The target was a HicB-like antitoxin domain-containing protein from a toxin-antitoxin system, and the sequence used may represent a single domain. The site addressed by the binder, a nanobody (VHH), spanned β-strands, a helical face and neighboring loops.

Target sequence: MEYTAILHPAEEGGYWAEVPALPGCFSQGENIEQTLANVREAIEAHLEGLKQEGREFPAEGGLVFAKVEITSP

Starting nanobody: QVQLVESGGALVQPGGSLRLSCAASGFISSIDTTRWYRQAPGKEREWVAGIFSRLGITSYEDSVEGRFTISRDDARNTVYLQMNSLKPEDTAVYYCAALVMRRSGFRKDYWGQGTQVTVSS

The predicted pose of the binder on its target:
Amino acid sequence: MEYTAILHPAEEGGYWAEVPALPGCFSQGENIEQTLANVREAIEAHLEGLKQEGREFPAEGGLVFAKVEITSP
Amino acid sequence: QVQLVESGGALVQPGGSLRLSCAASGFISSIDTTRWYRQAPGKEREWVAGIFSRLGITSYEDSVEGRFTISRDDARNTVYLQMNSLKPEDTAVYYCAALVMRRSGFRKDYWGQGTQVTVSS
Repeated sequence: MEYTAILHPAEEGGYWAEVPALPGCFSQGENIEQTLANVREAIEAHLEGLKQEGREFPAEGGLVFAKVEITSP
Repeated sequence: QVQLVESGGALVQPGGSLRLSCAASGFISSIDTTRWYRQAPGKEREWVAGIFSRLGITSYEDSVEGRFTISRDDARNTVYLQMNSLKPEDTAVYYCAALVMRRSGFRKDYWGQGTQVTVSS
């Protein structure tokens, strides 16, 4: 089972991550590898909370990431 | 082993303001994030706002952005939710949750008992 994490560089260095299918599921780390490990644990904690509430795990909808070429302003 | 106690919920008129507090105690040294959630009657609990303990970055659900502000006081181990321009749809029980790293390296969410906010004329 997989969820998409979006990692954002932090101003002071390192990264923070959010999980689009799981609002409020966040974590942070000093580098990409650590941030991914930390957000995995955050996802697991979030899903455990949903399970305890008797809720189903959200399905992640299809995501498309694309670059759009523009003409120079 | 982490306890969270919310306070500050009240009955307020539309357009009013309220500040909620989430006081943390116990093994609080490894809190990663603190978040506010809310649950209206008959609805699922939904995320409202979050703050990172190390980075201090804040994030908000779209419907509250610009009206609510999450902040923290490290000396008191307390996270606040300042709610301005309150609307009837903000009526809910508000819960705080903290993601805490255990000594074993696994993270766990801890939840408060909730505080009632009612926005009604």

All structures and binding changes described here are computational predictions, not experimental observations. Residues are numbered sequentially along each chain, not by an antibody scheme.

In the starting complex, the nanobody's CDR1 and CDR2 loops covered the target's strand residues Trp16, Phe26, Ser27 and Gln28, while CDR3 met the helix at Asn38, Glu41 and Ala42. Framework residues reached target Pro23, Gly24, Phe26, Glu53 and Arg55. Each design below added one mutation to the working design, the highest-ranked sequence at that point, and was compared with it.

## Design 1: S59D

Ser59 in CDR2, which rested against target Phe26, was changed to aspartate. Computed binding went down sharply, and the starting sequence was kept. No reliable complex was predicted, possibly because a carboxylate is costly to shield from water beside an aromatic ring.

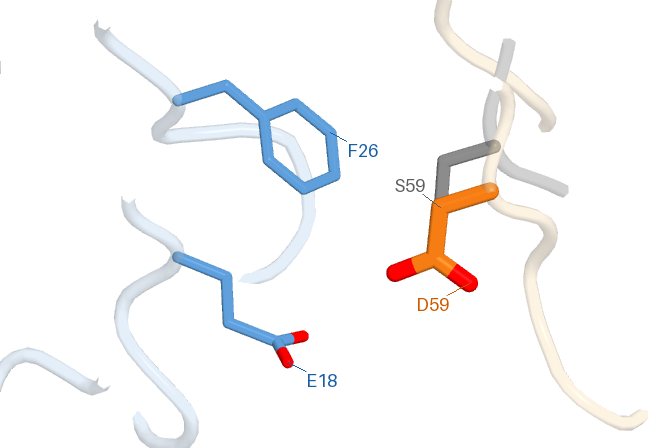
S59D beside target Glu18 and Phe26, with the old side chain in gray, the new one in orange and target residues in blue. These views use one predicted model apiece and draw its polar contacts as dashes; the text goes by what most predictions agree on, which may be fewer bonds.

## Design 2: M101R

Arginine replaced Met101, a CDR3 residue with no consistent target contact. Computed binding went up, and M101R entered the working design. Arg101 had no consistent partner either, so the contacts did not explain the gain, although long-range attraction to the acidic target may have contributed.

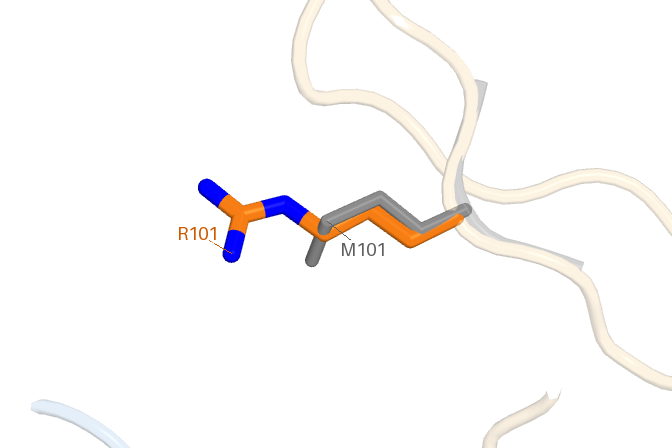
M101R, with no target residue near enough to be drawn.

## Design 3: D109Y

Asp109 in CDR3, which only grazed target Ala45 and His46, became tyrosine. The mutation was expected to reduce affinity greatly and was discarded. The nanobody could no longer be placed with confidence. A bulky ring may not have fitted beside the helix, or the aspartate may have supported the shape of CDR3.

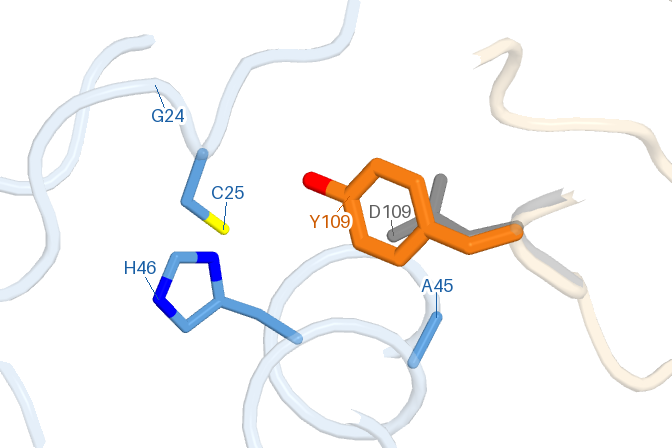
D109Y laid onto the working design's pose, near target Gly24, Cys25, Ala45 and His46.

## Design 4: F52R

Phe52 in CDR2 lay against target Trp16, Phe26, Ser27 and Gln28, and was mutated to arginine. Computed binding fell steeply, so phenylalanine stayed. The binding geometry was uncertain, but placing a charge on this largely aromatic patch was a plausible cause of the loss.

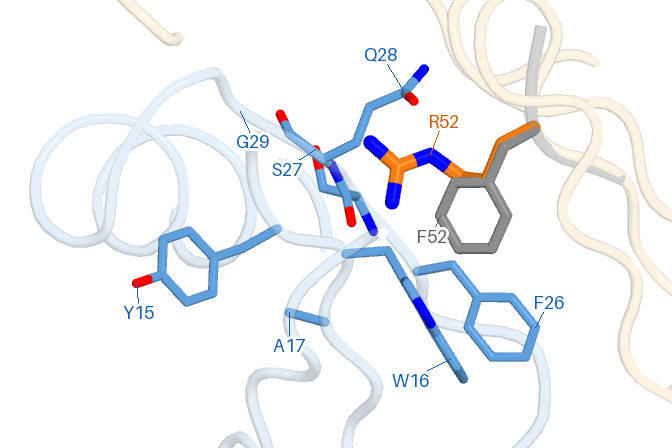
F52R superimposed on the working design's pose, with target residues including Trp16, Phe26, Ser27 and Gln28.

## Design 5: F52G

The same Phe52 was replaced by glycine, removing the ring that covered target Trp16 and its neighbors. A large reduction in affinity was predicted, and the mutation was dropped. No dependable pose emerged. Glycine presumably left the patch uncovered and may also have loosened CDR2.

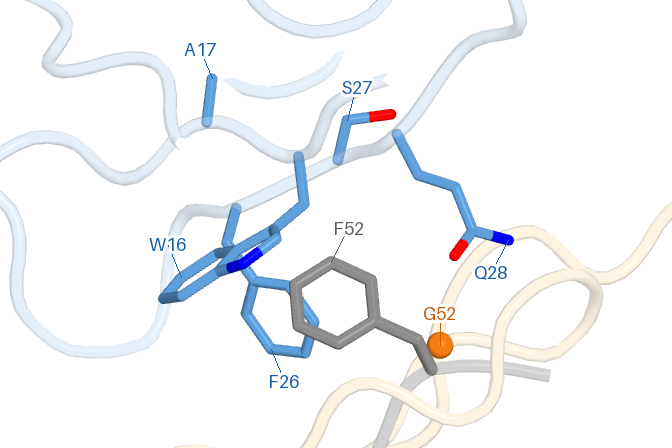
F52G near target Trp16, Phe26, Ser27 and Gln28.

## Design 6: R54V

Valine replaced Arg54 of CDR2, which in the working design only brushed target Gly13, Gln28 and Gly29. Computed binding was essentially unchanged, and arginine was retained. Val54 packed against Gln28, while nanobody Asp32 lost a hydrogen bond to that residue, so the effects may have offset each other.

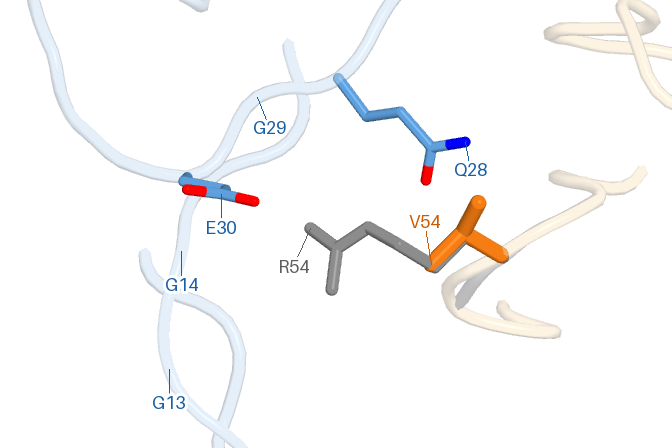
R54V near target Gly13, Gln28 and Gly29.

## Design 7: R54K

Arg54, loosely touching the same target residues, was exchanged for lysine, preserving the charge. Predicted affinity stayed about level, and the working design stood. Lys54 made only marginal contact with target Gln28, and nanobody Asp32 lost its side-chain and backbone hydrogen bonds to Gln28. Those particular bonds thus appeared dispensable.

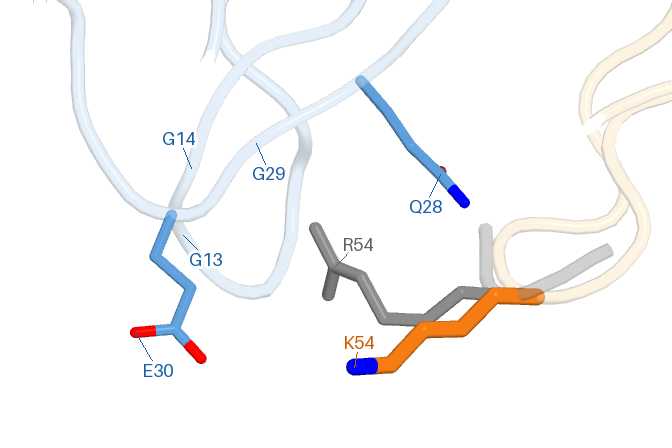
R54K with target Gly13, Gln28 and Gly29.

## Design 8: D32Q

Asp32 in CDR1, hydrogen-bonded to target Ser27 and Gln28, became glutamine. This was expected to reduce affinity severely and was not carried forward. No trustworthy pose was obtained. Since design 7 had tolerated losing the Gln28 bonds, the cause may have been a disturbed Ser27 contact, the longer side chain or the missing charge.

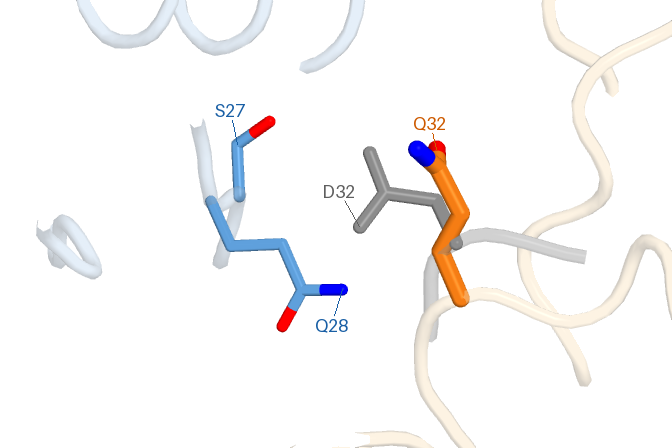
D32Q beside target Ser27 and Gln28.

## Design 9: F106R

Phe106 in CDR3, in slight contact with target Glu41, was changed to arginine. The mutation was expected to enhance affinity and joined M101R in the working design. Arg106 formed a salt bridge with target Glu44, and nanobody Arg107 gained a backbone hydrogen bond to target Glu41. A positive side chain probably suited this acidic helical face better than a nonpolar ring.

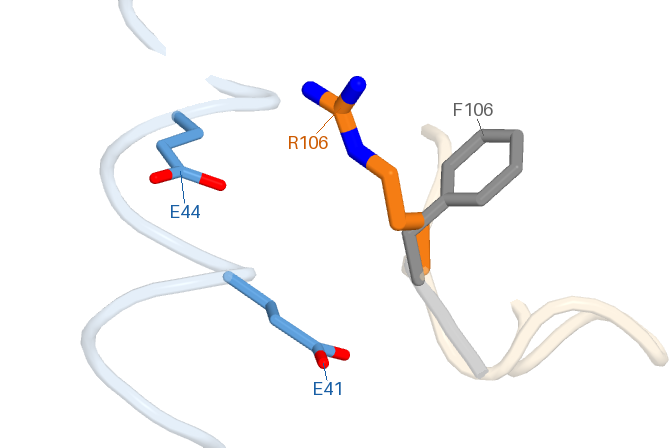
F106R beside target Glu41 and Glu44.

## Design 10: L55V

Leu55 in CDR2, which packed against target Ala10, Trp16 and Gln28, was shortened to valine. Computed binding hardly moved, and leucine was kept. Val55 only skimmed target Ala10, Glu12 and Gln28, suggesting that close packing here contributed little.

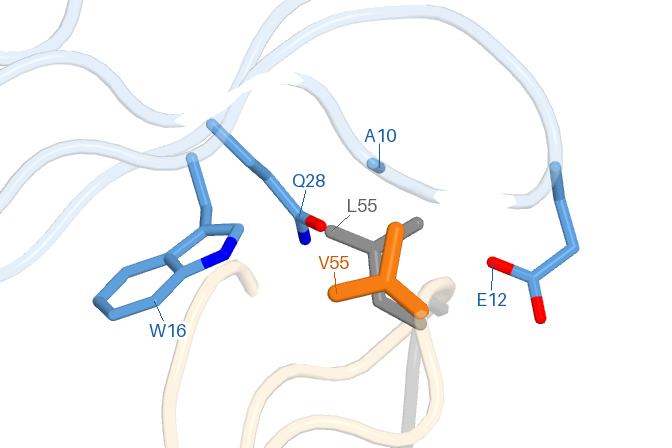
L55V among target Ala10, Glu12, Trp16 and Gln28.

## Design 11: L99Q

Glutamine replaced Leu99, a CDR3 residue seated on target Ala42. Computed binding went down markedly, and the mutation was rejected. The complex could not be modelled reliably. An alanine methyl group offers an amide no hydrogen-bond partner, which may explain why a polar residue of similar size fared poorly.

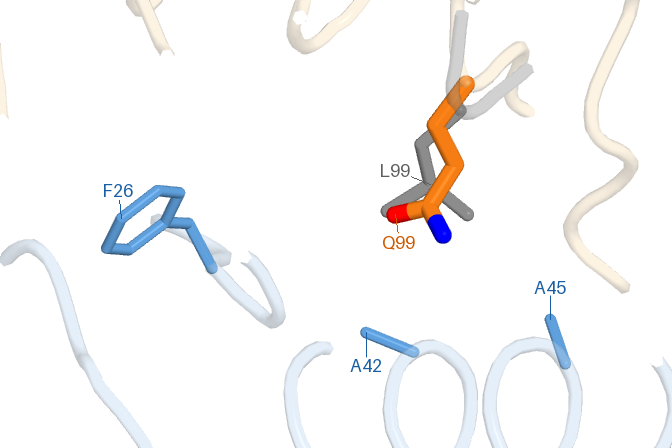
L99Q near target Phe26, Ala42 and Ala45.

## Design 12: L55M

Nanobody Leu55, lying against target Ala10, Trp16 and Gln28, became methionine. No appreciable change in affinity was predicted, so leucine remained. Met55 kept those contacts and also reached target Tyr15. Together with L55V, this implied that the position was insensitive to modest gains or losses of nonpolar contact.

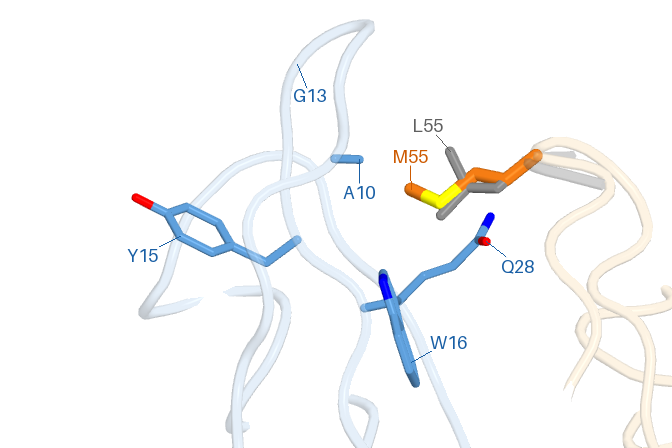
L55M among target Ala10, Tyr15, Trp16 and Gln28.

## Design 13: L99W

Nanobody Leu99, in contact with target Ala42, was enlarged to tryptophan. A steep drop in computed binding followed, leaving the working design as it was. No well-defined pose was found. The indole ring was probably too large for the space between the target's helix and the strand carrying Phe26.

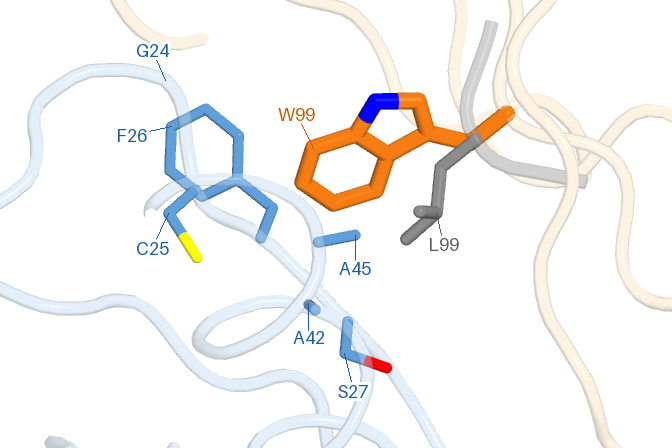
L99W with target residues including Phe26, Ala42 and Ala45.

## Design 14: F52L

Leucine replaced nanobody Phe52, which contacted target Trp16, Phe26, Ser27 and Gln28. Computed binding rose, and F52L was carried forward with M101R and F106R. Leu52 no longer packed against Phe26 but kept the other contacts, and nanobody Arg106 gained packing against target Glu41. Alongside the arginine and glycine results, this suggested that the position needed hydrophobic bulk but not a ring, with leucine perhaps letting the interface settle more favorably.

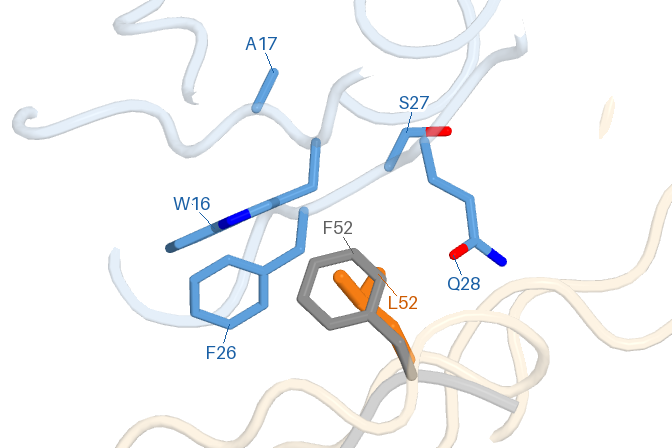
F52L beside target Trp16, Phe26, Ser27 and Gln28.

## Design 15: L99Y

Tyrosine took the place of nanobody Leu99 against target Ala42. Affinity was expected to fall substantially, and leucine was retained. Tyr99 still touched Ala42, while nanobody Ser53 gained a hydrogen bond to target Gln28 and nanobody Arg101 met target Asn38. However, the nanobody lost the hydrogen bond from its Arg35 to the target Gly24 backbone, and its Trp47 and Arg106 no longer packed against target Phe26 and Glu41, respectively. The larger ring likely shifted the nanobody and disrupted contacts elsewhere.

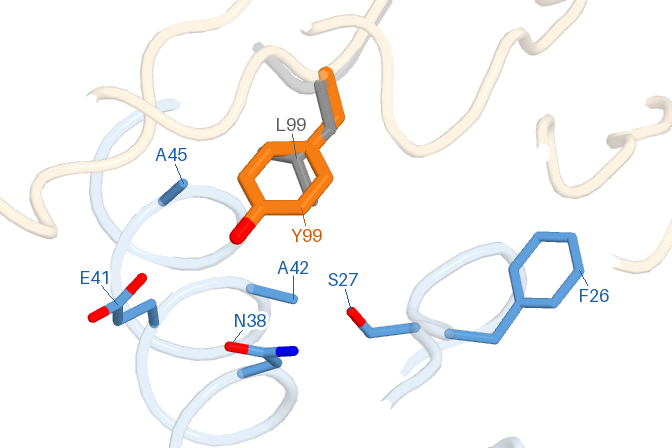
L99Y near target Phe26, Asn38, Glu41 and Ala42.

## Design 16: R54T

Nanobody Arg54, by then only grazing target Gln28, was mutated to threonine. Computed binding held steady, and the mutation was not adopted. Thr54 hydrogen-bonded to Gln28, but nanobody Arg106 lost its packing against target Glu41. The changes may have cancelled, or each may have been worth little.

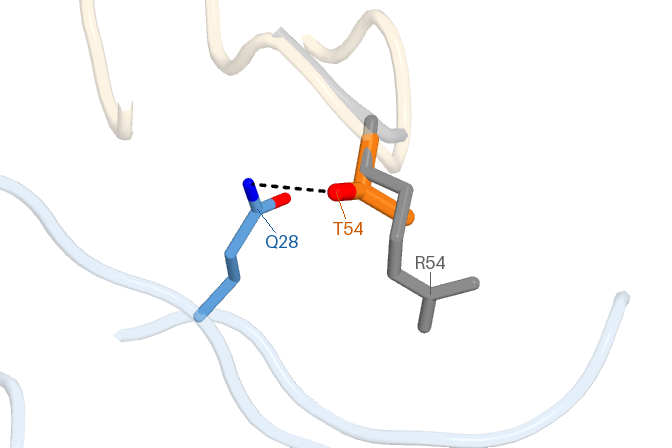
R54T beside target Gln28.

## Design 17: R106S

Serine replaced nanobody Arg106, which packed against target Glu41 and formed a salt bridge with target Glu44. Predicted affinity was about the same, and arginine stayed. Ser106 scarcely reached Glu41, and nanobody Arg107 lost its backbone hydrogen bond to that residue. In CDR2, Ser53 and Arg54 gained hydrogen bonds to target Gln28 and the Gly29 backbone, respectively. These may have compensated, or part of the benefit of F106R may have come simply from removing phenylalanine.

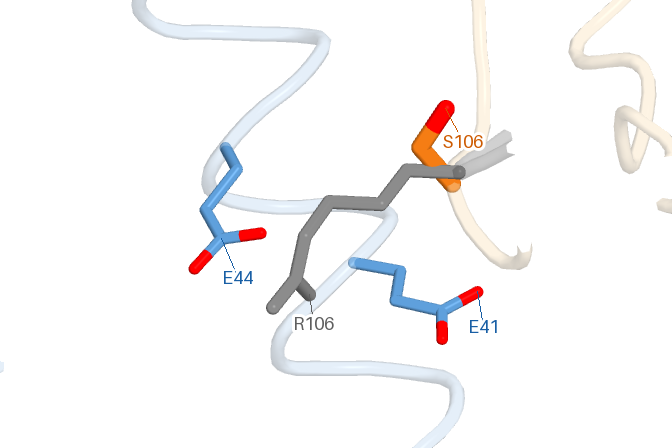
R106S beside target Glu41 and Glu44.

## Design 18: R54L

Nanobody Arg54, at the edge of contact with target Gln28, became leucine. The effect on computed binding was negligible, and the working design was unchanged. Leu54 likewise only brushed Gln28. Tolerance of charged, polar and nonpolar residues pointed to a peripheral role for this position.

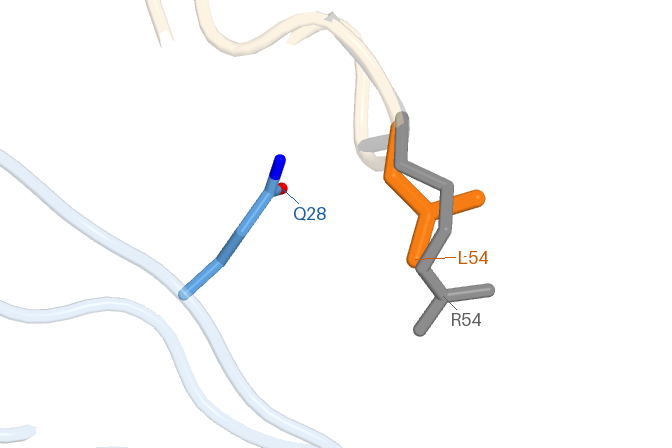
R54L beside target Gln28.

## Final design and target preferences

The highest-ranked sequence was design 14, carrying F52L/M101R/F106R. Its computed binding was far above that of the starting nanobody, and its interface was predicted with confidence.

Final nanobody: QVQLVESGGALVQPGGSLRLSCAASGFISSIDTTRWYRQAPGKEREWVAGILSRLGITSYEDSVEGRFTISRDDARNTVYLQMNSLKPEDTAVYYCAALVRRRSGRRKDYWGQGTQVTVSS

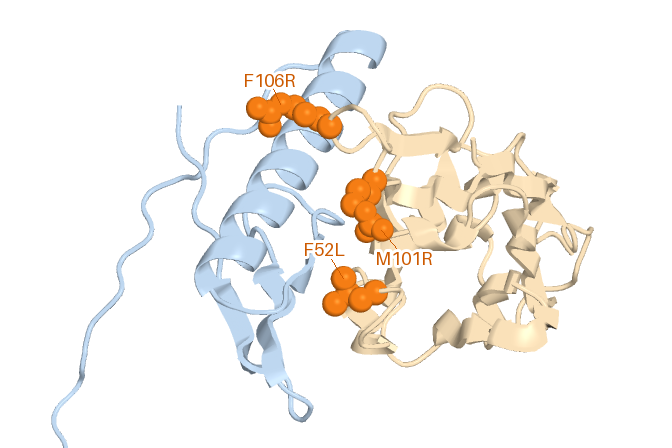
The whole final complex, with the target in pale blue, the nanobody in pale orange and the F52L/M101R/F106R side chains as orange spheres.

The predictions favored medium-sized hydrophobic side chains at nanobody positions 52 and 99, with leucine facing target Trp16 and Ala42, respectively. They also favored keeping the nanobody's short polar residues: Asp32 at target Ser27 and Gln28, Ser59 at target Phe26, and Asp109 beside the helix despite its minimal contact.

In CDR3, arginine was preferred to methionine at position 101, and position 106 did well with arginine or serine next to the target's glutamates. In CDR2, positions 54 and 55 tolerated every substitution tried. Nanobody Thr33, Ile57 and Arg107 and the framework residues Arg35, Glu44, Arg45 and Trp47 also contacted the target, but were never varied.

Overall, the predictions favored a binder with closely fitted aliphatic contacts and a polar, positively charged CDR3 surface toward the acidic helix. The changes to avoid were arginine or glycine at position 52, a polar amide or large ring at 99, a negative charge at 59, glutamine at 32 and tyrosine at 109.